Reshaping a minibinder against a Panacea domain

A tryptophan at the end of a helix offers a broad aromatic face to any approaching protein. It belongs to our target, an antitoxin SocA-like Panacea domain-containing protein, and shares the site with a charged loop and a partly hydrophobic C-terminal helix.

The target sequence: MGLRFDEAKATQAAGLILTLRGGKIHYLKLIKLLYLVDREALLRWGAPVTTDRYVSMDDGPVVSNIYSLITEDKQKPIWAKYISPPVGDYEVKLQTDNTPTDRLSRAEENLIREIYAQHGYKNRWDIVDYCHKLPEWQDPHGTSIPIHIRMILRAAGQDEDHINAVLRELRAMANADETLSGAF

The starting minibinder, 63 residues long: MIKRAYLYLERQGRKHGAEAIKANKPKIKEAFKEFADALSKDYGLDPKKVIEEIEKKIDELRQ

In silico complex, binder last:
Amino acid sequence: MGLRFDEAKATQAAGLILTLRGGKIHYLKLIKLLYLVDREALLRWGAPVTTDRYVSMDDGPVVSNIYSLITEDKQKPIWAKYISPPVGDYEVKLQTDNTPTDRLSRAEENLIREIYAQHGYKNRWDIVDYCHKLPEWQDPHGTSIPIHIRMILRAAGQDEDHINAVLRELRAMANADETLSGAF
Amino acid sequence: MIKRAYLYLERQGRKHGAEAIKANKPKIKEAFKEFADALSKDYGLDPKKVIEEIEKKIDELRQ
């Protein structure tokens, strides 16, 4: 994929889910909901919302850069402003009254709300069970296995010509974004 | 899919303001030439029309 991870955009997507949940959420549930958001965005638009990378872990697919923002002691100047580290019951919390949405389009906001409506009522283990049924997930037996965008699209039944078109268009968009970096 | 370009422009307009995006229209059109060529290759679209639709989307940005 050619897109760089956009911490600001990922923070806003996560923050919207936190807002919908009432300000706090178990981070396993957050990770699964964000994976499902990106999965559906890839199927609908050929582009993810969070710009993350994906791996199969024992408890299902993971948005890996966001997982690292939650679980690792690293520089996260945007994330840490809005979202707390996990506390004793593995929950993350909003640290402000709201999170900006200016890095999300209206369509992306609506998709996040749709995914939350479909899956947000589920407890974290029911979401894990759902994700284990996704064809792109591979049981890694205690390790991690990359989930490439091609695998997601193929798992959803898209043919190879369509998959190649999506990947070509994603690369062209990533190149346009890089060219325009700092232009505004 | 041209919708990917529309989503990008909408996000940039919300982040930087529509006037900043409109002021950079020529730069954006140039940056999107590879994308227009990709749509031409993938769907048989006229790359000039793709660029025109991108320009129209820029002009329609509000706020």

Every structure and outcome here is a computed prediction, with no experimental measurement behind it. That tryptophan is target Trp45, and the binder meets the site with its first two helices. Each round makes substitutions in the parent, the best binder so far.

Binder Arg11 forms a salt bridge with target Glu108, while Ala20 grazes target Phe184. Which way do p.Arg11Met and p.Ala20Met shift affinity? Neither way; predicted affinity is about the same, and the parent stays. Met11 still lies along target residues 103 to 105, and Met20 reaches Phe184. Losing the salt bridge may be offset by that contact, or by relief from repulsion with target Lys9.

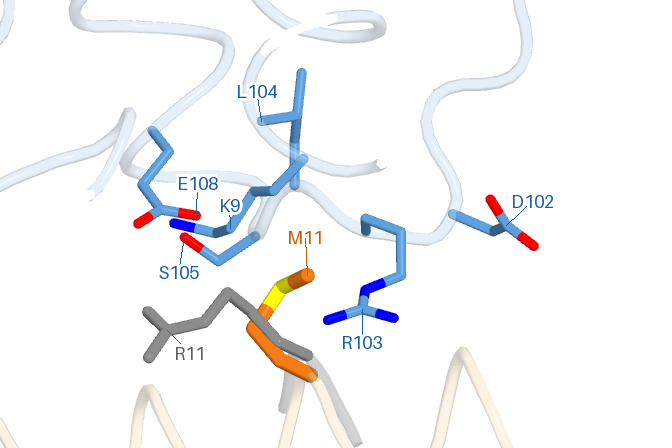
Binder p.Arg11Met, old side chain gray and new orange, with target residues including Lys9 and Glu108 in blue. These views use one predicted model apiece and draw its polar contacts as dashes; a bond that most other predictions lack is treated as absent in the text.

In helix 2, Ile21 and Ile28 touch target Phe184, and Ile28 also meets target Leu180. Would p.Ile21Val and p.Ile28Arg make binding worse or better? Far worse, by prediction. No reliable complex emerges, plausibly because arginine puts a charge into a hydrophobic cluster as valine shrinks it.

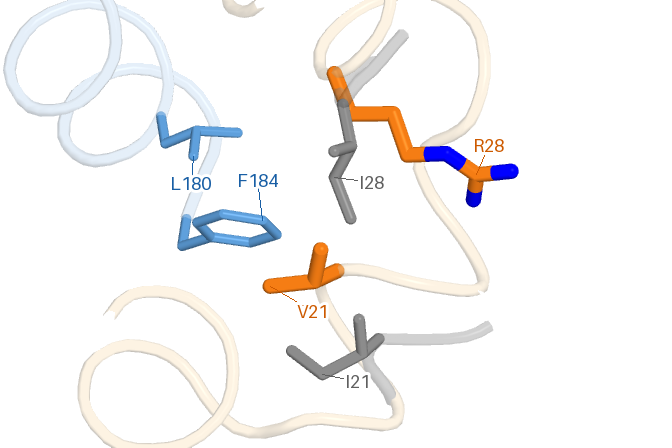
Binder p.Ile28Arg and p.Ile21Val with target Leu180 and Phe184.

Binder Glu10 hydrogen-bonds to the backbone of target Arg106, and Ala38 sits against target Arg168 and Glu169. With p.Glu10Asp and p.Ala38Leu, would the design bind any differently? Yes, it is predicted to bind more strongly, and becomes the parent. Asp10 keeps the hydrogen bond, and Leu38 keeps both neighbours. Leucine may cover their aliphatic stems better, and aspartate has less flexibility to lose, but their contributions cannot be separated.

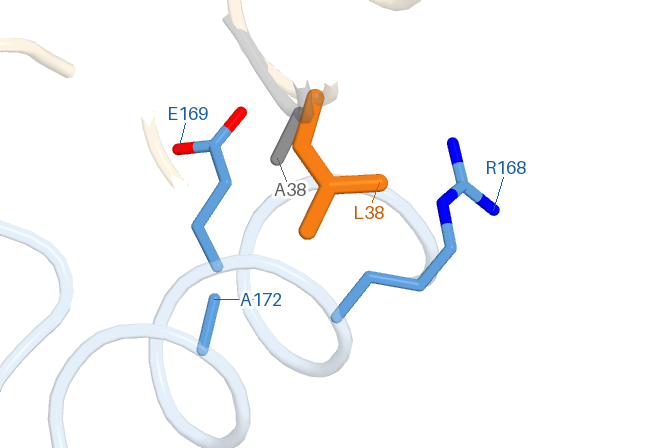
Binder p.Ala38Leu beside target Arg168, Glu169 and Ala172.

In helix 1, Lys3 rests on target Trp45, and Lys15 on target Asp102 and Arg103. What effect do p.Lys3Ile and p.Lys15Asn have? Predicted affinity increases, and both carry forward. Ile3 gives the tryptophan a nonpolar partner, while Asn15 hydrogen-bonds to Arg103 and, backbone to backbone, to Asp102. Removing a positive charge beside the arginine may also help.

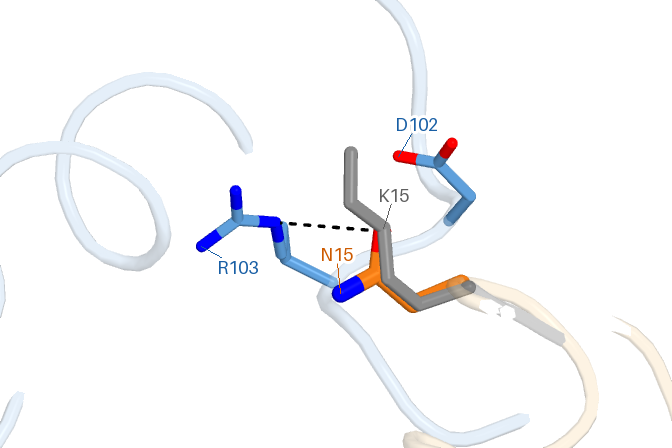
Binder p.Lys15Asn with target Asp102 and Arg103.

Binder Tyr8 lies against target Met173 and Leu180 and hydrogen-bonds to target Asp177; Arg11 pairs with target Glu108. Where do p.Tyr8Arg and p.Arg11Trp send affinity? Sharply downward, the prediction says. No dependable arrangement is found, though a charge on hydrophobic surface and a bulky ring among polar groups could both be at fault.

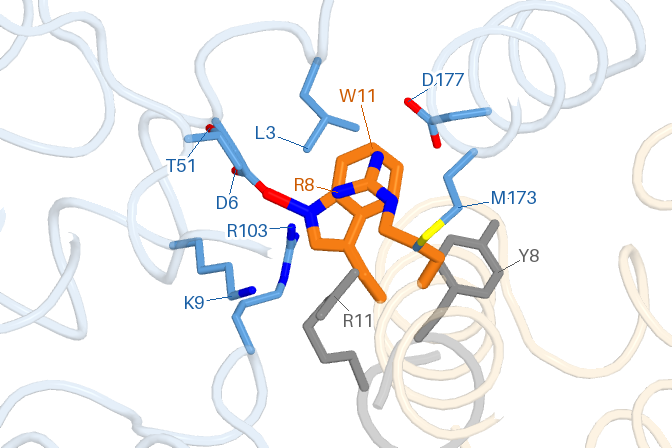
Binder p.Arg11Trp and p.Tyr8Arg near target Lys9, Arg103, Met173 and Asp177.

Binder Arg4 bonds to the backbone of target Gly46 and forms a salt bridge with target Glu169, which Leu38 and Leu39 also touch. Would p.Arg4Leu, p.Leu38Lys and p.Leu39Val help or hurt? They hurt predicted binding greatly. Leu4 loses both polar links, Lys38 shifts to target Ala172, and Val39 stays on Glu169. The binder's N-terminus also releases target Trp45, which may contribute.

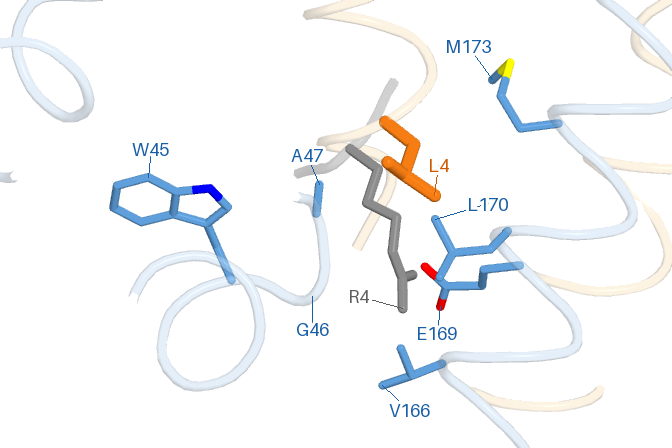
Binder p.Arg4Leu among target Trp45, Gly46, Glu169 and Met173.

Binder Asn15 hydrogen-bonds to target Asp102 and Arg103, and Phe35 covers target Glu169, Ala172 and Met173. Do p.Asn15Tyr and p.Phe35Leu change binding? Essentially not, as modelled, so the parent stands. Tyr15 preserves the hydrogen bonds, and Leu35 gives up only Met173, suggesting that each does much of its predecessor's job.

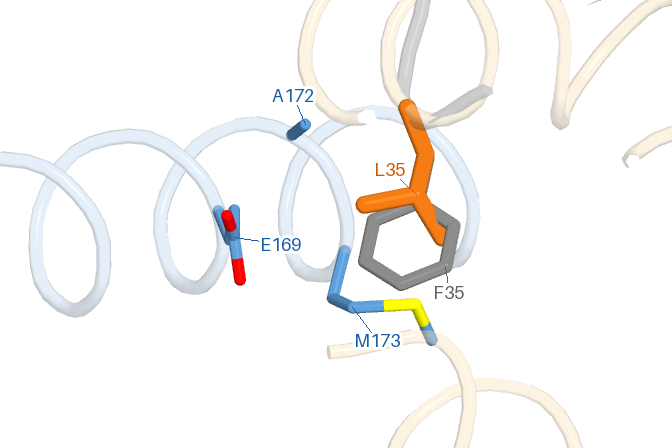
Binder p.Phe35Leu against target Glu169, Ala172 and Met173.

Binder Phe32 contacts target Met173 and Ala176; Leu38 contacts target Arg168 and Glu169. What do p.Phe32Thr and p.Leu38Phe do to affinity? Computed affinity decreases steeply, with no trustworthy placement of the binder. Threonine may leave a hydrophobic gap, and the rigid ring at 38 may fit poorly.

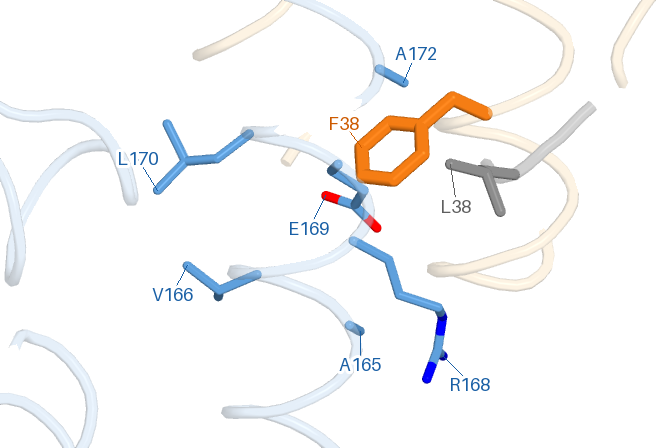
Binder p.Leu38Phe, overlaid on the earlier design's pose, near target Arg168 and Glu169.

Binder Arg4 holds target Gly46 and Glu169, Phe35 reaches target Met173, and Lys41 has no lasting partner. In which direction do p.Arg4Pro, p.Phe35Leu and p.Lys41Glu move affinity? Upward; it is predicted to rise, and this becomes the parent. Pro4 nestles against target Ala47 and Met173 without the salt bridge, Leu35 touches target Glu169 and Ala172, and Glu41 remains unengaged. Proline is often tolerated in a helix's first turn, and glutamate might suit nearby target Arg168, but the contacts do not settle the cause.

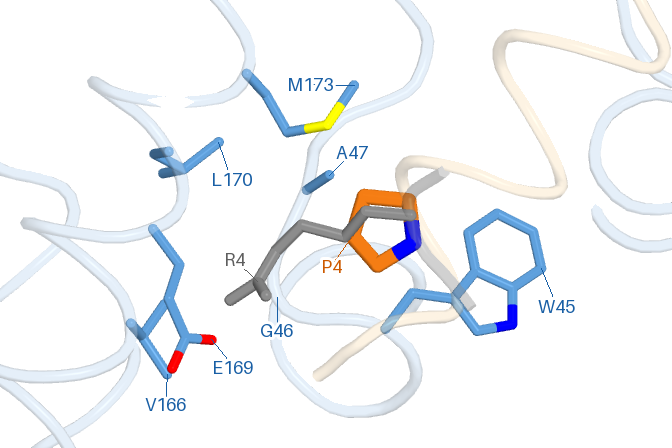
Binder p.Arg4Pro with target Ala47, Glu169 and Met173.

Binder Met1 touches target Trp45 and bonds through its backbone to target Glu169, while Arg11 bridges to target Glu108. Is binding better or worse with p.Met1Ile and p.Arg11Lys? Much worse, in the model. Ile1 makes no steady contact, and Lys11 loses the salt bridge while remaining near target Lys9. Shape and reach seem to matter even when chemical class is preserved.

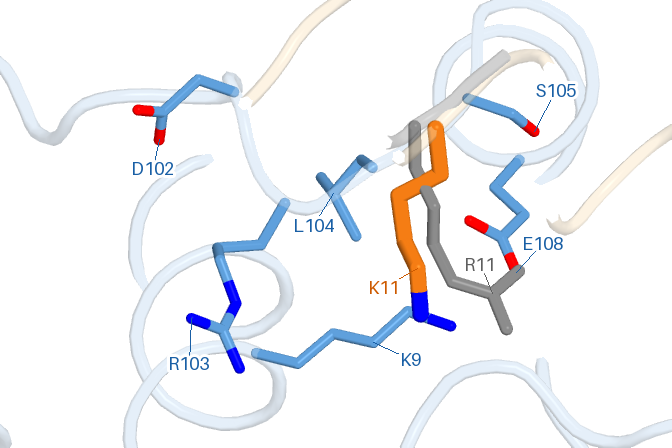
Binder p.Arg11Lys near target Lys9, Arg103 and Glu108.

Binder Leu7 touches target Trp45 and Ser105, Asn15 bonds to target Arg103, and Leu38 leans on target Arg168. Would p.Leu7Tyr, p.Asn15Trp and p.Leu38Phe alter binding? Yes, it is expected to be far weaker. The complex is too uncertain to read; perhaps the larger rings together crowd the interface.

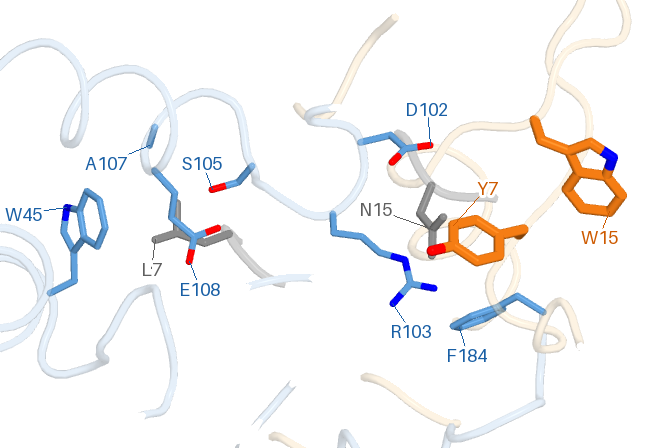
Binder p.Leu7Tyr and p.Asn15Trp, overlaid on the earlier design's pose, with target Trp45, Arg103 and Ser105.

Binder Pro4 meets target Ala47 and Met173, Asp10 now forms a salt bridge with target Arg106, and Lys57 in helix 3 has no steady partner. How do p.Pro4Arg, p.Asp10Glu and p.Lys57Phe affect affinity? Predicted affinity decreases. Arg4 regains its old polar links, Glu10 loses the salt bridge, and Phe57 stays unengaged. Aspartate may place its charge better, though no substitution is isolated here.

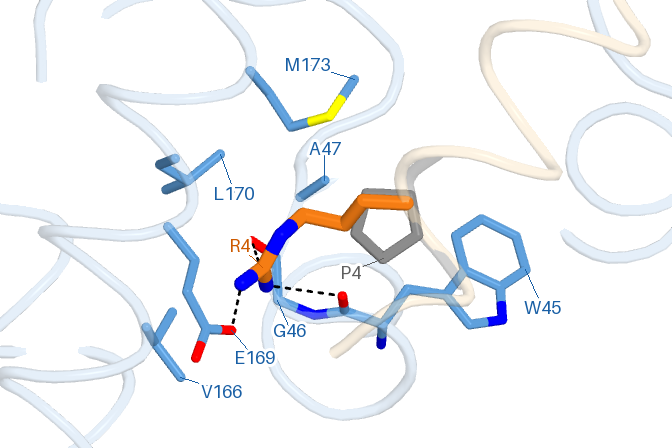
Binder p.Pro4Arg beside target Gly46, Glu169 and Met173.

Binder Arg14 hydrogen-bonds to target Thr101 and the Leu104 backbone and pairs with target Glu109; Leu35 touches target Glu169 and Ala172. Which way does affinity go with p.Arg14Tyr and p.Leu35Lys? Far downward, by computation, leaving no credible bound structure. Tyrosine probably cannot rebuild arginine's network, and lysine may be a poor cover for Ala172.

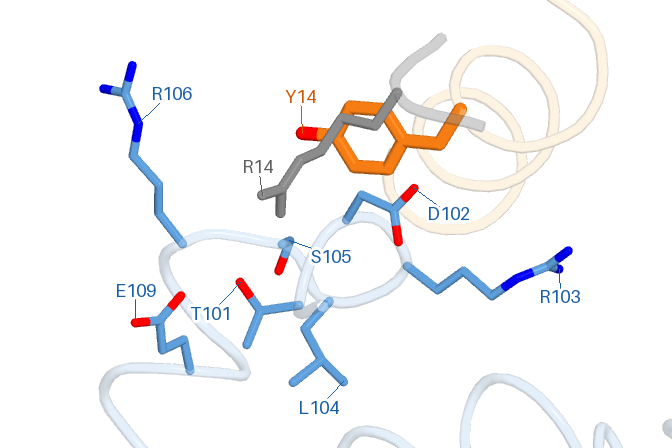
Binder p.Arg14Tyr with target Thr101, Leu104 and Glu109.

Along helix 1, Pro4, Leu7 and Asn15 meet target Ala47, Trp45 and Asp102, respectively. Would p.Pro4Leu, p.Leu7Phe and p.Asn15Glu improve or worsen binding? Predicted binding worsens greatly. Leu4 and Phe7 both touch Trp45, and Glu15 gains a salt bridge with target Arg103, but the Ala47 contact and the backbone bond from position 15 disappear. These trades do not readily explain so large a drop.

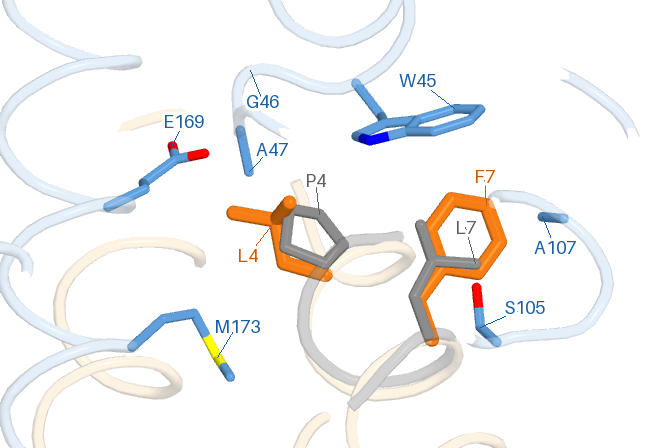
Binder p.Pro4Leu and p.Leu7Phe around target Trp45, Ala107 and Met173.

Binder Phe32 lies on target Met173 and Ala176, with Leu35 nearby on target Ala172. Do p.Phe32Gly and p.Leu35Phe make a difference? Yes, modelled binding is much weaker, and the binder cannot be placed reliably. Earlier parents tolerate Phe35, so suspicion falls on glycine, which removes the ring and tends to loosen helices.

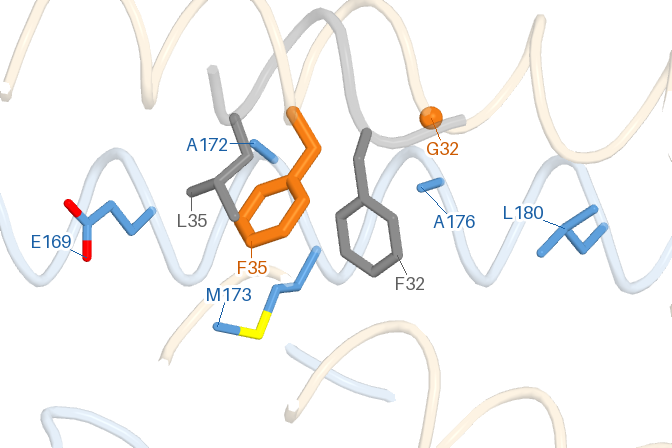
Binder p.Leu35Phe and p.Phe32Gly with target Ala172, Met173 and Ala176.

Binder Arg14 ties together target Thr101, Leu104 and Glu109, while Lys27 lies against target Leu180. What follows from p.Arg14His and p.Lys27Phe? A large decrease in predicted affinity. His14 reaches only target Asp102 and Arg103, and Phe27 merely brushes Leu180. Histidine, shorter and mostly neutral, probably cannot sustain the network.

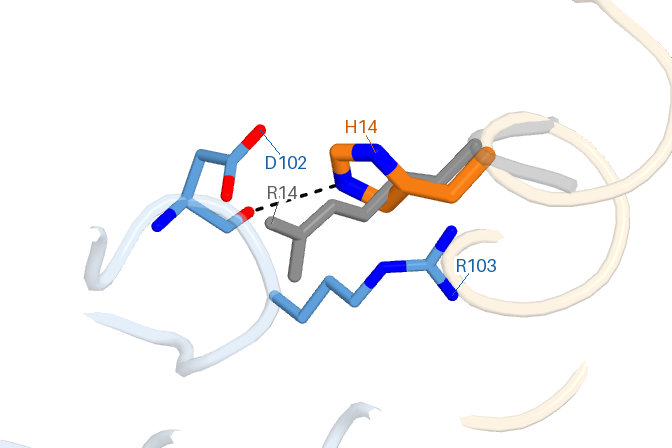
Binder p.Arg14His, with the old binder overlaid on the new pose, beside target Asp102 and Arg103.

The best design comes from round nine and is predicted to bind far better than the start. It carries p.Lys3Ile, p.Arg4Pro, p.Glu10Asp, p.Lys15Asn, p.Phe35Leu, p.Ala38Leu and p.Lys41Glu.

Its sequence: MIIPAYLYLDRQGRNHGAEAIKANKPKIKEAFKELADLLSEDYGLDPKKVIEEIEKKIDELRQ

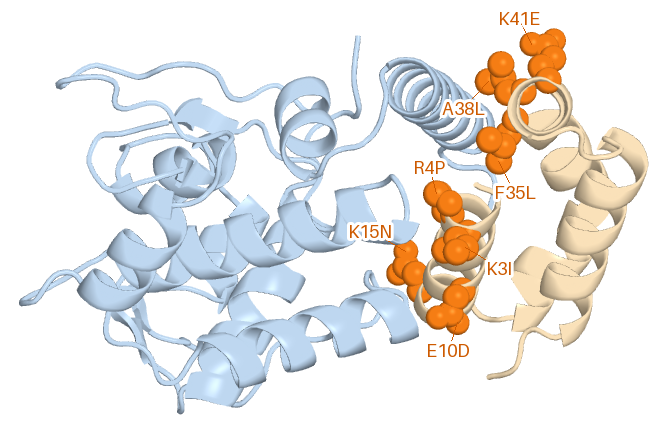
The final complex, target pale blue and binder pale orange, with side chains that differ from the start as orange spheres.

So what does this target want? Since substitutions come in groups, each preference is an inference. The predictions favor nonpolar Met1, Ile3 and Leu7 around target Trp45, with compact Pro4 alongside. Around the charged loop they favor precise polar partners: Asp10 for target Arg106, Arg11 and Arg14 for target Glu108 and Glu109, and a neutral hydrogen-bonding residue at 15. Along the target's C-terminal stretch they favor aromatic Tyr8 and Phe32 and aliphatic Ile28 and Leu38, with leucine sufficient at 35. They disfavor charges at binder positions 8 and 28, a small residue at 32, rings at 7 and 38, and replacing Arg11 with lysine or tryptophan, or Arg14 with tyrosine or histidine.